# Building a Helical Binder Around One Histidine on a Hemin Receptor

One histidine stands out on this target's surface. It can form hydrogen bonds, yet most of its neighbours are greasy, so a binder has to satisfy a polar group and cover a hydrophobic patch at the same time. The target is the hemin receptor from Alphaproteobacteria, and the binder is a small helical protein of 72 residues. Every structure and every binding effect described here is computed, not measured.

Target sequence: MTEHSMTPEETRCVQTTLAILQKKADRATAVFYERLFTRNPELRQLFLGDIREQGQKLMAMLRMIAKTADSLHAIAPAIENLGIQHVRFHVKPTDYTAFGEALLEMLALELGPDFTPEARNAWNQLYGEIANLMKEAGKDVVR

Starting binder sequence: MSRSFSRAAFWLTFDMLVAEVLETYLDGESDEAIAEAIEDARDDLESKVGEEDGEEFAEFLEDLLEELRAAQ

Folding the sequences together gives this model.
Amino acid sequence: MTEHSMTPEETRCVQTTLAILQKKADRATAVFYERLFTRNPELRQLFLGDIREQGQKLMAMLRMIAKTADSLHAIAPAIENLGIQHVRFHVKPTDYTAFGEALLEMLALELGPDFTPEARNAWNQLYGEIANLMKEAGKDVVR
Amino acid sequence: MSRSFSRAAFWLTFDMLVAEVLETYLDGESDEAIAEAIEDARDDLESKVGEEDGEEFAEFLEDLLEELRAAQ
Repeated sequence: MTEHSMTPEETRCVQTTLAILQKKADRATAVFYERLFTRNPELRQLFLGDIREQGQKLMAMLRMIAKTADSLHAIAPAIENLGIQHVRFHVKPTDYTAFGEALLEMLALELGPDFTPEARNAWNQLYGEIANLMKEAGKDVVR
Repeated sequence: MSRSFSRAAFWLTFDMLVAEVLETYLDGESDEAIAEAIEDARDDLESKVGEEDGEEFAEFLEDLLEELRAAQ
């Protein structure tokens, strides 16, 4: 059995901090995309609609990740398929790093003292597991 | 299959729309609610990149959910 190594405490950290983050979703979304767009300026052209709509989508994604943090196997086929599609659209390993860095920077800014070292480690481990599944699934895909 | 998205644009839009459909599925919603979520995701993507890519996206979502159901 190759379950990821999220402990119950790590899962609670992610879920608790996400609940706090959702109370400030508009600001959190703005910070995340500002950090991400700094590293990937072409992304701004795709946000033609309401930024609140995009924030609802980001929060839905974070909720799904947090909901399955201790059971990623339940959605592993979906994660792996996303990783395969990412290679076909020329997503590079460094793009996963950029997303992860923007995510952690946003969490640190918006959660302040609630973003304890334990919470940071939990989010970093969770994102790292997801990114690794995606990268592994895509490593043999023909570009 | 034509992919006219920039890779970064496709990555963000694609992943977030998939996540919304997955949340509906994981919440145990009816088949009708899941089908509506797929249609909404298709319409959203179509509005950004065109009808042909939206249809392909809807097929991807249906195949993905079929795979998840079979894995249970």

The histidine is H86. Near it lie L82, F89, V91 and F99, with the charged D95 close by. In the starting design, the binder's helix 1 supplies most of the contacts: W11 and D15 both hydrogen-bond to H86, R7 forms a salt bridge with D95, and L22 and L26 reach M64, I75 and A78 further along. Helix 3 adds F60, L64, E67 and L68 around P77, A78 and N81. Helix 2 contributes little beyond D44, which pairs with K57.

Each mutant below is built from the best design so far, called the parent. The starting design is the first parent.

## Helix 1 over H86

The first mutant carries D15S, in the middle of helix 1. The binder with D15S is predicted to underperform the parent, by a plain margin. In the parent, D15 hydrogen-bonds to the target's H86 and packs against H86 and L82. S15 keeps the hydrogen bond but loses the packing, probably because serine is the smaller side chain. The parent stays as it was.

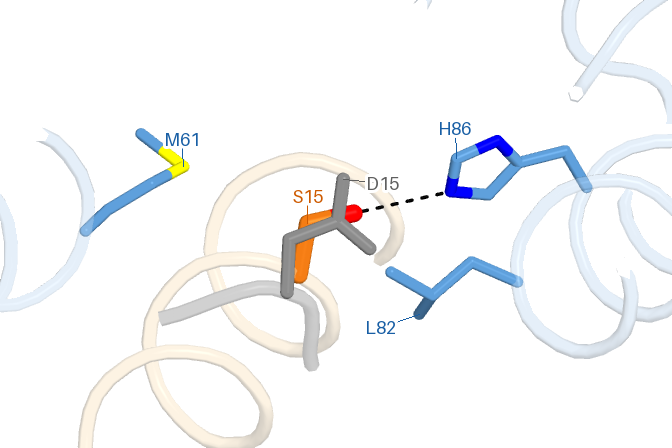
Close-up of D15S, with the old side chain in gray, the new one in orange and the target's M61, L82 and H86 in blue. Each close-up shows one of several predicted models, with close polar atoms joined by dashes; the text goes by what most predictions agree on, which may be fewer bonds.

The next mutant combines D15V/A19V/L26V/L68Y. Its predicted effect on target engagement is a large reduction relative to the parent. Before the change, D15 bonds to H86, A19 sits on M61, L26 covers I75, and L68 on helix 3 rests against I75, P77 and A78. Afterwards the model settles on no reliable binding arrangement, so there are no new contacts to read. Valine's side chain cannot hydrogen-bond to H86, which may contribute, but nothing separates the four mutations. The parent is kept.

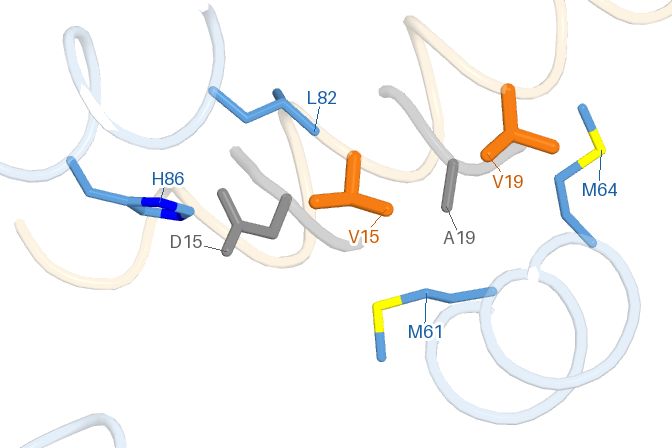
Close-up of D15V and A19V near the target's M61, M64, L82 and H86.

V18I/E23D also falls on helix 1. The computed call on this pair is strongly unfavorable. V18 packs against the target's L82 in the parent, while E23 forms salt bridges with R63 and K67. Again no trustworthy pose emerges. Aspartate keeps the negative charge of glutamate on a shorter side chain, so it may reach those basic residues less well, though V18I could equally be responsible. The parent does not change.

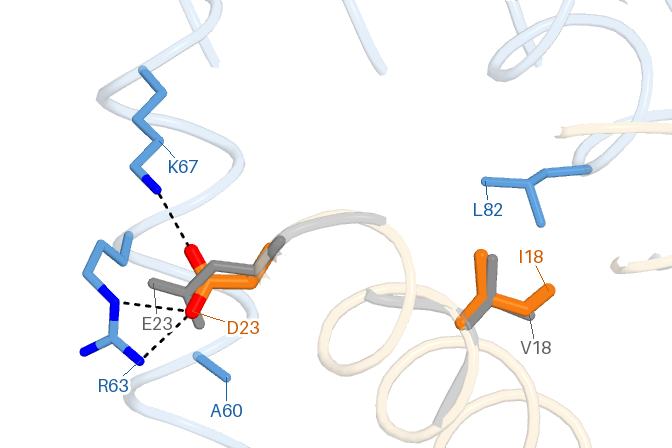
Close-up of E23D and V18I near the target's A60, R63, K67 and L82.

D15N/E20P comes next. In summary, it is a large predicted setback. D15 has the H86 and L82 contacts already described, while E20 only grazes K57 and A60. The mutant yields no dependable pose. Proline is a poor fit inside a helix, so E20P plausibly disturbs helix 1 itself, but the share owed to D15N is unknown. The parent remains in place.

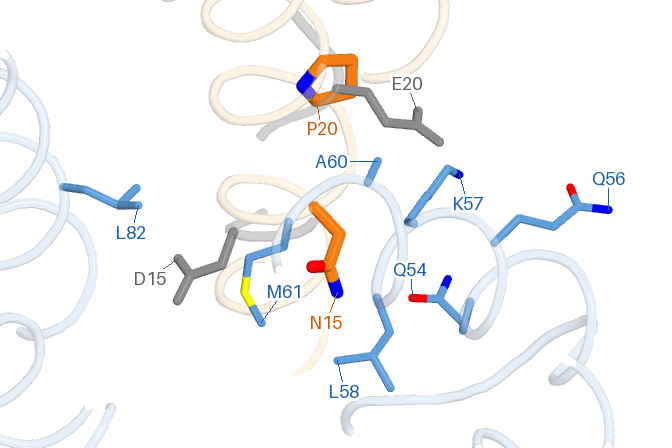
Close-up of D15N and E20P near the target's Q54, Q56, K57, L58, A60, M61 and L82.

## Helix 3 beside N81, and the margin of helix 2

F60W swaps one aromatic for a larger one on helix 3. The binder with F60W is predicted to outbind the parent, by a plain margin. F60 packs on the target's N81 and Q85, whereas W60 packs on N81 alone, so the local contacts don't explain the gain. The visible additions are on helix 1: F10 now reaches L48, and W11 packs on L46 and shares a backbone-to-backbone hydrogen bond with it. R7 loses its salt bridge with D95. As the only mutation here, F60W earns the credit, and it is carried forward into the new parent.

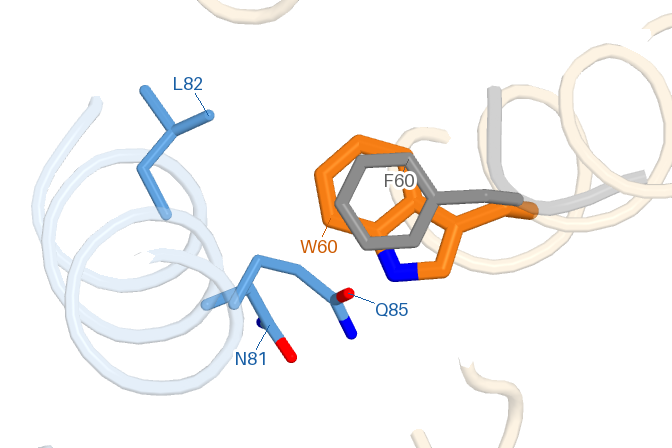
Close-up of F60W near the target's N81, L82 and Q85.

V49I enlarges a side chain on helix 2. Its predicted effect on target engagement is comparable to the parent's. V49 only brushes the target's L48, and I49 makes no lasting contact at all. F10's packing on L48 and W11's backbone hydrogen bond with L46 also disappear, yet the prediction hardly moves. Position 49 probably lies too far out for a slightly bigger greasy side chain to matter. The mutation is not carried forward.

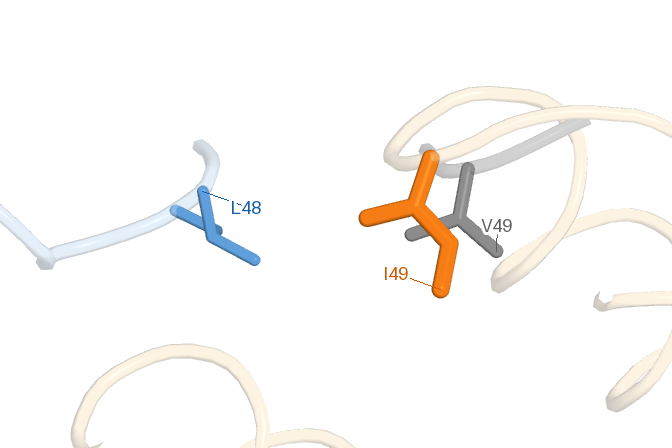
Close-up of V49I near the target's L48.

## The greasy patch from L46 to F99

W11V/V18I changes two positions on helix 1. The computed verdict on the pair is strongly unfavorable. In the parent, W11 spans L46, H86, V91, D95 and F99 on the target and bonds to L46 through its backbone. V11 packs only on F89, and I18 merely grazes L82, which V18 had packed against. R7 gains packing on F89 and A8 on L46, but E67 loses its hydrogen bond to N81. Valine is far smaller than tryptophan and has no ring, which likely explains much of the lost coverage, although V18I is not tested apart. The parent stands.

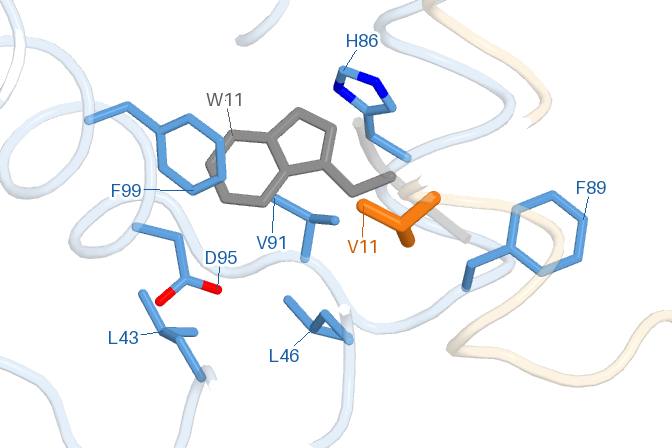
Close-up of W11V near the target's L43, L46, H86, F89, V91, D95 and F99.

L12S/V49L pairs helix 1 with helix 2. In summary, it is a plain predicted setback. L12 lies against the target's Y33, F47 and F99, and S12 retains only F47. L49 has no steady contact, much like the isoleucine tried there. W11 also lets go of L46, and F10 of L48. A small polar serine is probably a weak match for this hydrophobic surface, but the two mutations are not separated. Neither is kept.

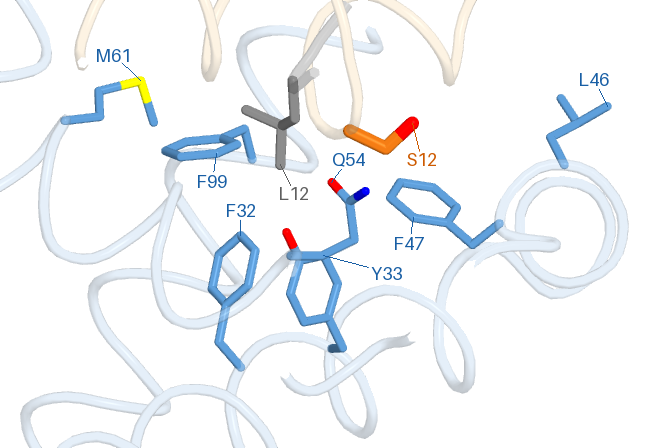
Close-up of L12S near the target's F32, Y33, L46, F47, Q54, M61 and F99.

F10L/V18T stays on helix 1. The binder with F10L/V18T is predicted to outbind the parent, again by a plain margin. F10 touches F47, L48 and F89 on the target, while L10 keeps only F89. T18 still packs on L82, as V18 did, perhaps because the two side chains are similar in size. Elsewhere M16 reaches Y33, E23 packs on R63 and L26 on K67, while W11 gives up its L46 contacts and D15 its packing on L82. This mixed exchange doesn't clearly explain the gain, and the two mutations can't be ranked. Both are carried forward, alongside F60W.

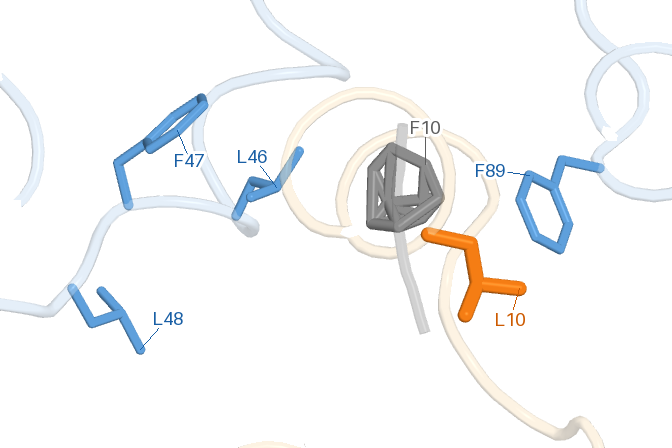
Close-up of F10L near the target's L46, F47, L48 and F89.

## The start of helix 1, near D95

R7F/A19G alters both the start and the middle of helix 1. Its predicted effect on target engagement is a plain reduction relative to the parent. R7 packs on F89 and H90 and forms a salt bridge with D95, despite K92 and its like charge nearby. F7 has no lasting contact. A19 packs on A60, M61 and M64, which G19 scarcely touches. E23 gains a salt bridge with K67, and L68 gains packing on I75. Phenylalanine has no charge to offer D95, a likely part of the cost, though A19G may add its own. The parent is unchanged.

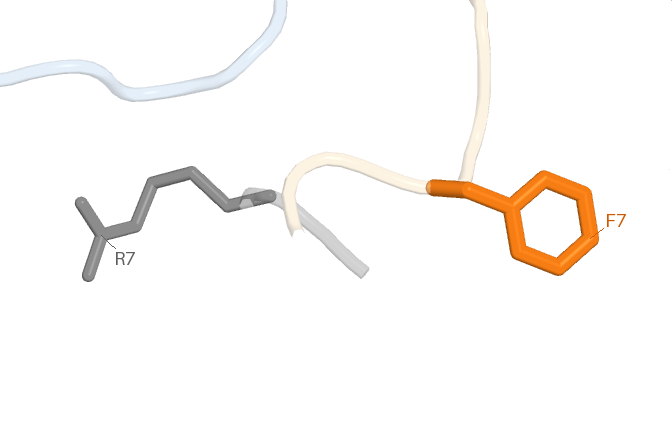
Close-up of R7F, with the old binder laid onto the new pose and no target residue close enough to be drawn.

L12F/D15N/L64M/A71L spans helices 1 and 3. The computed call is strongly unfavorable. F12 covers more of the target than L12 did, packing on Y33, L36, F47 and F99 where L12 had L46 and F99. N15 keeps both the hydrogen bond and the packing on H86. M64 holds A78 but loses N81, and L71 gains P77. Meanwhile W11 loses F99 and M16 loses Y33. The bulkier F12 may crowd those neighbours, but the contacts alone don't account for so large a drop. None of the four is kept.

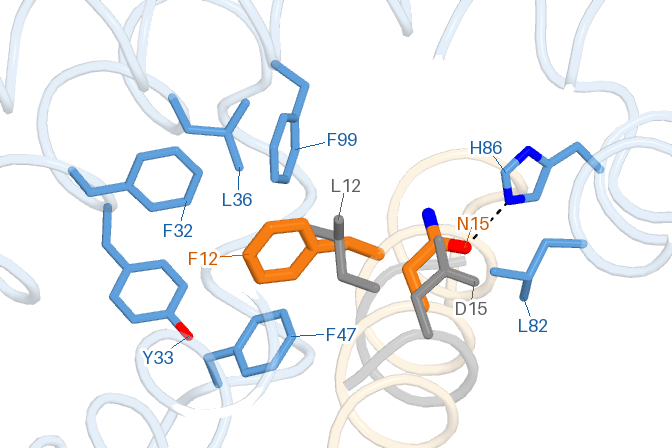
Close-up of L12F and D15N near the target's F32, Y33, L36, F47, L82, H86 and F99.

R7D/A9S/F14Y/E67Q is another four-part mutant. In summary, it is a large predicted setback. D7 barely meets F89, and S9 barely meets L46, where A9 had packed. Y14 keeps F89 but loses the L82 and Q85 packing of F14. Q67 keeps its hydrogen bond to N81 without the packing on P77. W11 also loses its hydrogen bond to H86. R7D puts a negative charge where a positive one had paired with D95, which probably hurts, but the blame can't be divided. The parent holds.

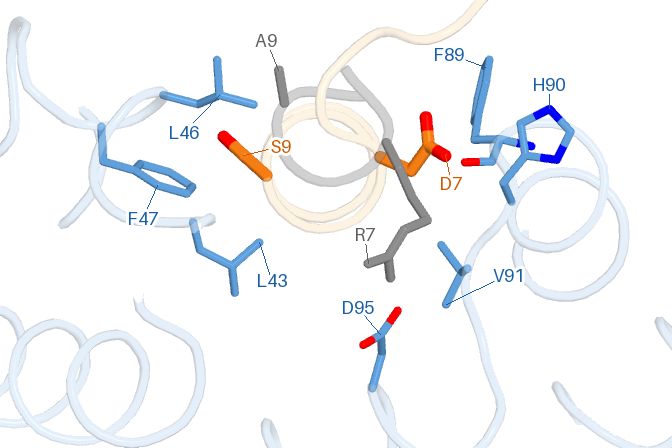
Close-up of R7D and A9S near the target's L43, L46, F47, F89, H90, V91 and D95.

R7Y/L10I/L17I/L68F follows. The binder with these four mutations is predicted to underperform the parent by a wide margin. R7 has the contacts described above, L10 packs on F89, L17 on K57, and L68 on P77 and A78. The mutant gives no reliable pose, so its contacts explain nothing. Tyrosine normally carries no charge to pair with D95, but that is only one possible factor among four changes. The parent remains.

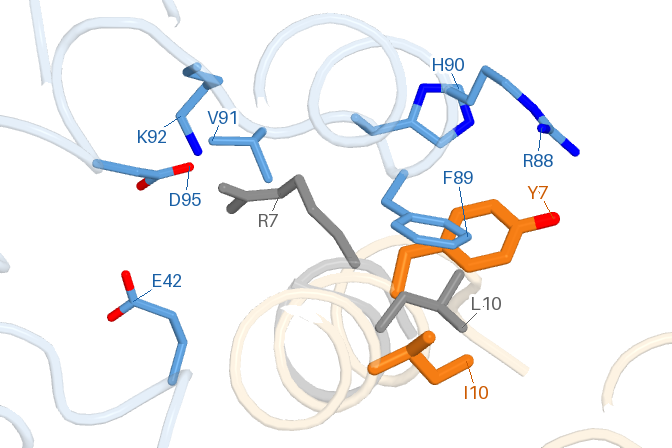
Close-up of R7Y and L10I near the target's E42, R88, F89, H90, V91, K92 and D95.

R7K/L10P/F14V/E20R also begins at position 7. Its predicted effect on target engagement is a plain reduction relative to the parent. K7 makes no steady contact, even though it keeps the positive charge. P10 moves from F89 to L48, V14 only grazes L82, and R20 brushes A60 instead of packing on K57. W11 loses its hydrogen bond to H86 and its packing on D95. E20R sets a positive charge near the positive K57, a plausible penalty, though not one that can be isolated. All four are dropped.

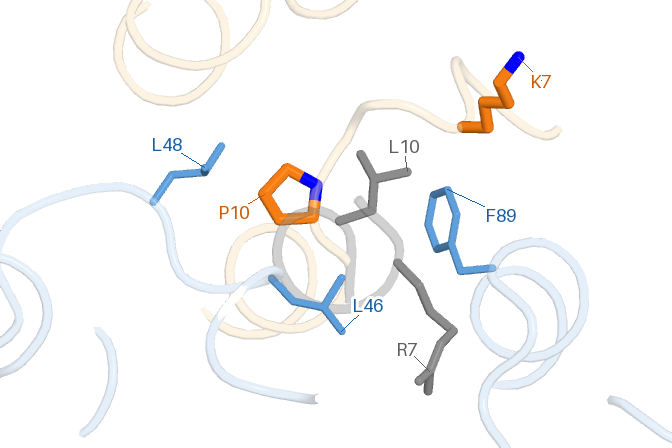
Close-up of R7K and L10P, with the old binder laid onto the new pose, near the target's L46, L48 and F89.

## The L46 edge and the return to H86

A9S/T13I/L45Y/E67Q touches all three helices. The computed call is favorable, by a plain margin. I13 packs on the target's L46, which T13 barely reached, while S9 now only skims E42, L43 and L46. Y45 lightly touches F89, where L45 had no steady contact. Q67 keeps the hydrogen bond to N81 but gives up P77. Ahead of helix 1, F5 packs on L46 and S6 hydrogen-bonds to E42, while W11 loses its hydrogen bond to H86. Greasy I13 suits greasy L46, a likely contribution, but no single mutation can claim the gain. All four are carried forward into the new parent.

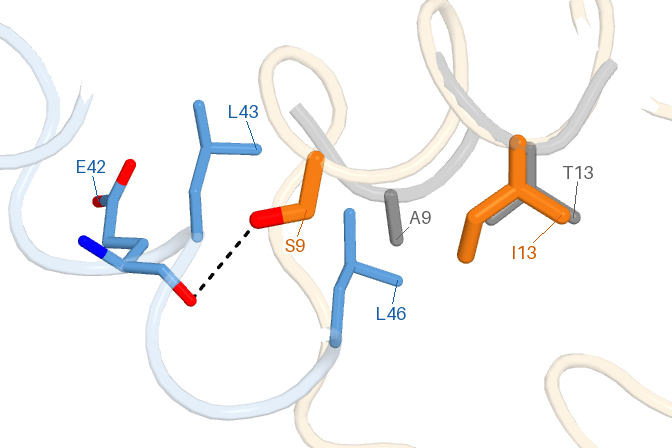
Close-up of A9S and T13I near the target's E42, L43 and L46.

L12K/A19V returns to the middle of helix 1. In summary, it is a large predicted setback. L12 packs on the target's L43, M61 and F99, while K12 packs on K57. V19 holds M61 and M64 and adds A60. The whole pose shifts, and the contacts of F5 and I13 with L46 and of S6 with E42 all vanish. Lysine brings a charge to a greasy spot and ends up beside another positive residue, which probably counts against it. The pair is not kept.

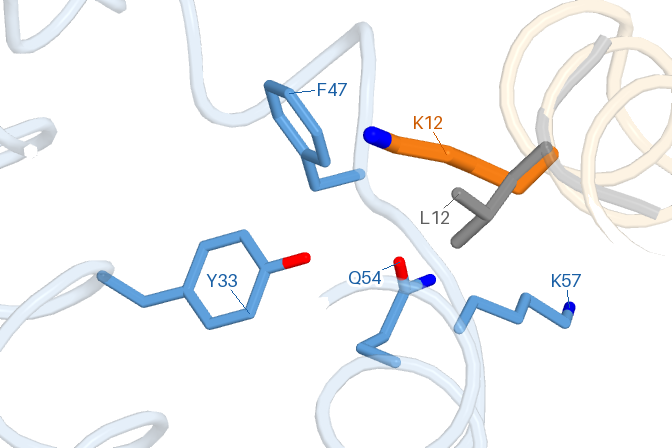
Close-up of L12K, with the old binder laid onto the new pose, near the target's Y33, F47, Q54 and K57.

F14W/D15L/L22T/W60Y mixes helix 1 with helix 3. The binder with these mutations is predicted to underperform the parent by a wide margin. W14 keeps Q85 and F89 but loses L82. L15 packs on M61 and L82 and no longer engages H86. T22 trades A78 for M64, and Y60 holds N81 but not L82 or Q85. W11 gains Y96 and M134, while S6 loses E42. Leucine cannot hydrogen-bond to H86 through its side chain, a probable part of the loss, but the four changes stay entangled. The parent stands.

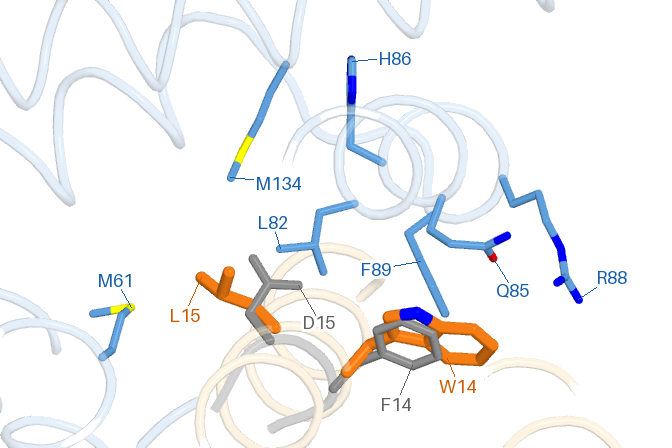
Close-up of F14W and D15L near the target's M61, L82, Q85, H86, R88, F89 and M134.

## The best design

The best design is therefore the parent carrying F60W, F10L/V18T and A9S/T13I/L45Y/E67Q. It is predicted to bind far better than the starting design, with a confidently modelled interface.

Final binder sequence: MSRSFSRASLWLIFDMLTAEVLETYLDGESDEAIAEAIEDARDDYESKVGEEDGEEFAEWLEDLLEQLRAAQ

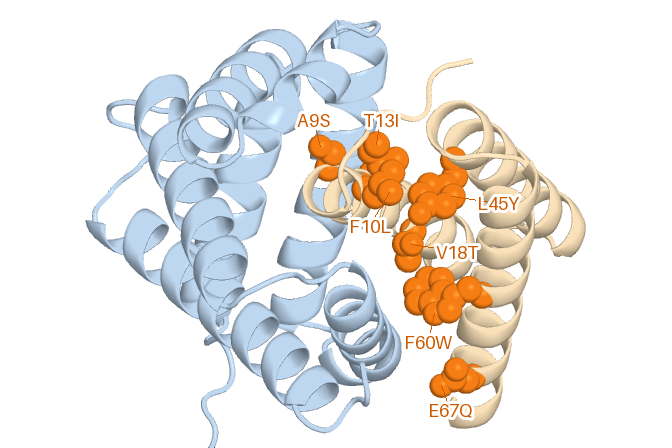
The whole final complex, with the target in pale blue, the binder in pale orange and the side chains that differ from the start as orange spheres.

## What this target wants from a binder

The predictions favor a helix 1 that meets H86 with both a polar and a large aromatic side chain. Aspartate is the best choice seen at position 15. Serine alone weakens the design, and asparagine, valine and leucine appear only in mutants that fare much worse. Keeping the hydrogen bond is not enough, since serine and asparagine can both do so. At position 11, tryptophan covers H86 and its greasy neighbours, and the one smaller replacement, valine, goes with a large loss.

Position 12 favors leucine: serine, phenylalanine and lysine all accompany losses, so small, bulky and charged side chains are all suspect there. Phenylalanine holds up best at 14, and leucine works at 10, facing F89. Arginine is the safest choice at 7. Even lysine, with the same charge, comes with a loss, though always in company. At 13, a greasy isoleucine facing L46 belongs to a favorable set.

Further along helix 1, alanine at 19 and glutamate at 20 and 23 are worth keeping, the glutamates for the basic K57, R63 and K67. Proline or a positive charge at 20 looks risky. Threonine is accepted at 18, while isoleucine there appears only in poor combinations.

On helix 3, tryptophan at 60 has the clearest support, because it was tested alone. Leucine at 68 is best left in place. Glutamine at 67 and serine at 9 appear in both a favorable and an unfavorable set, so they look tolerable rather than decisive. Position 49 on helix 2 seems to matter little. Most of the other lessons come from combined mutations, and single changes would be the way to firm them up.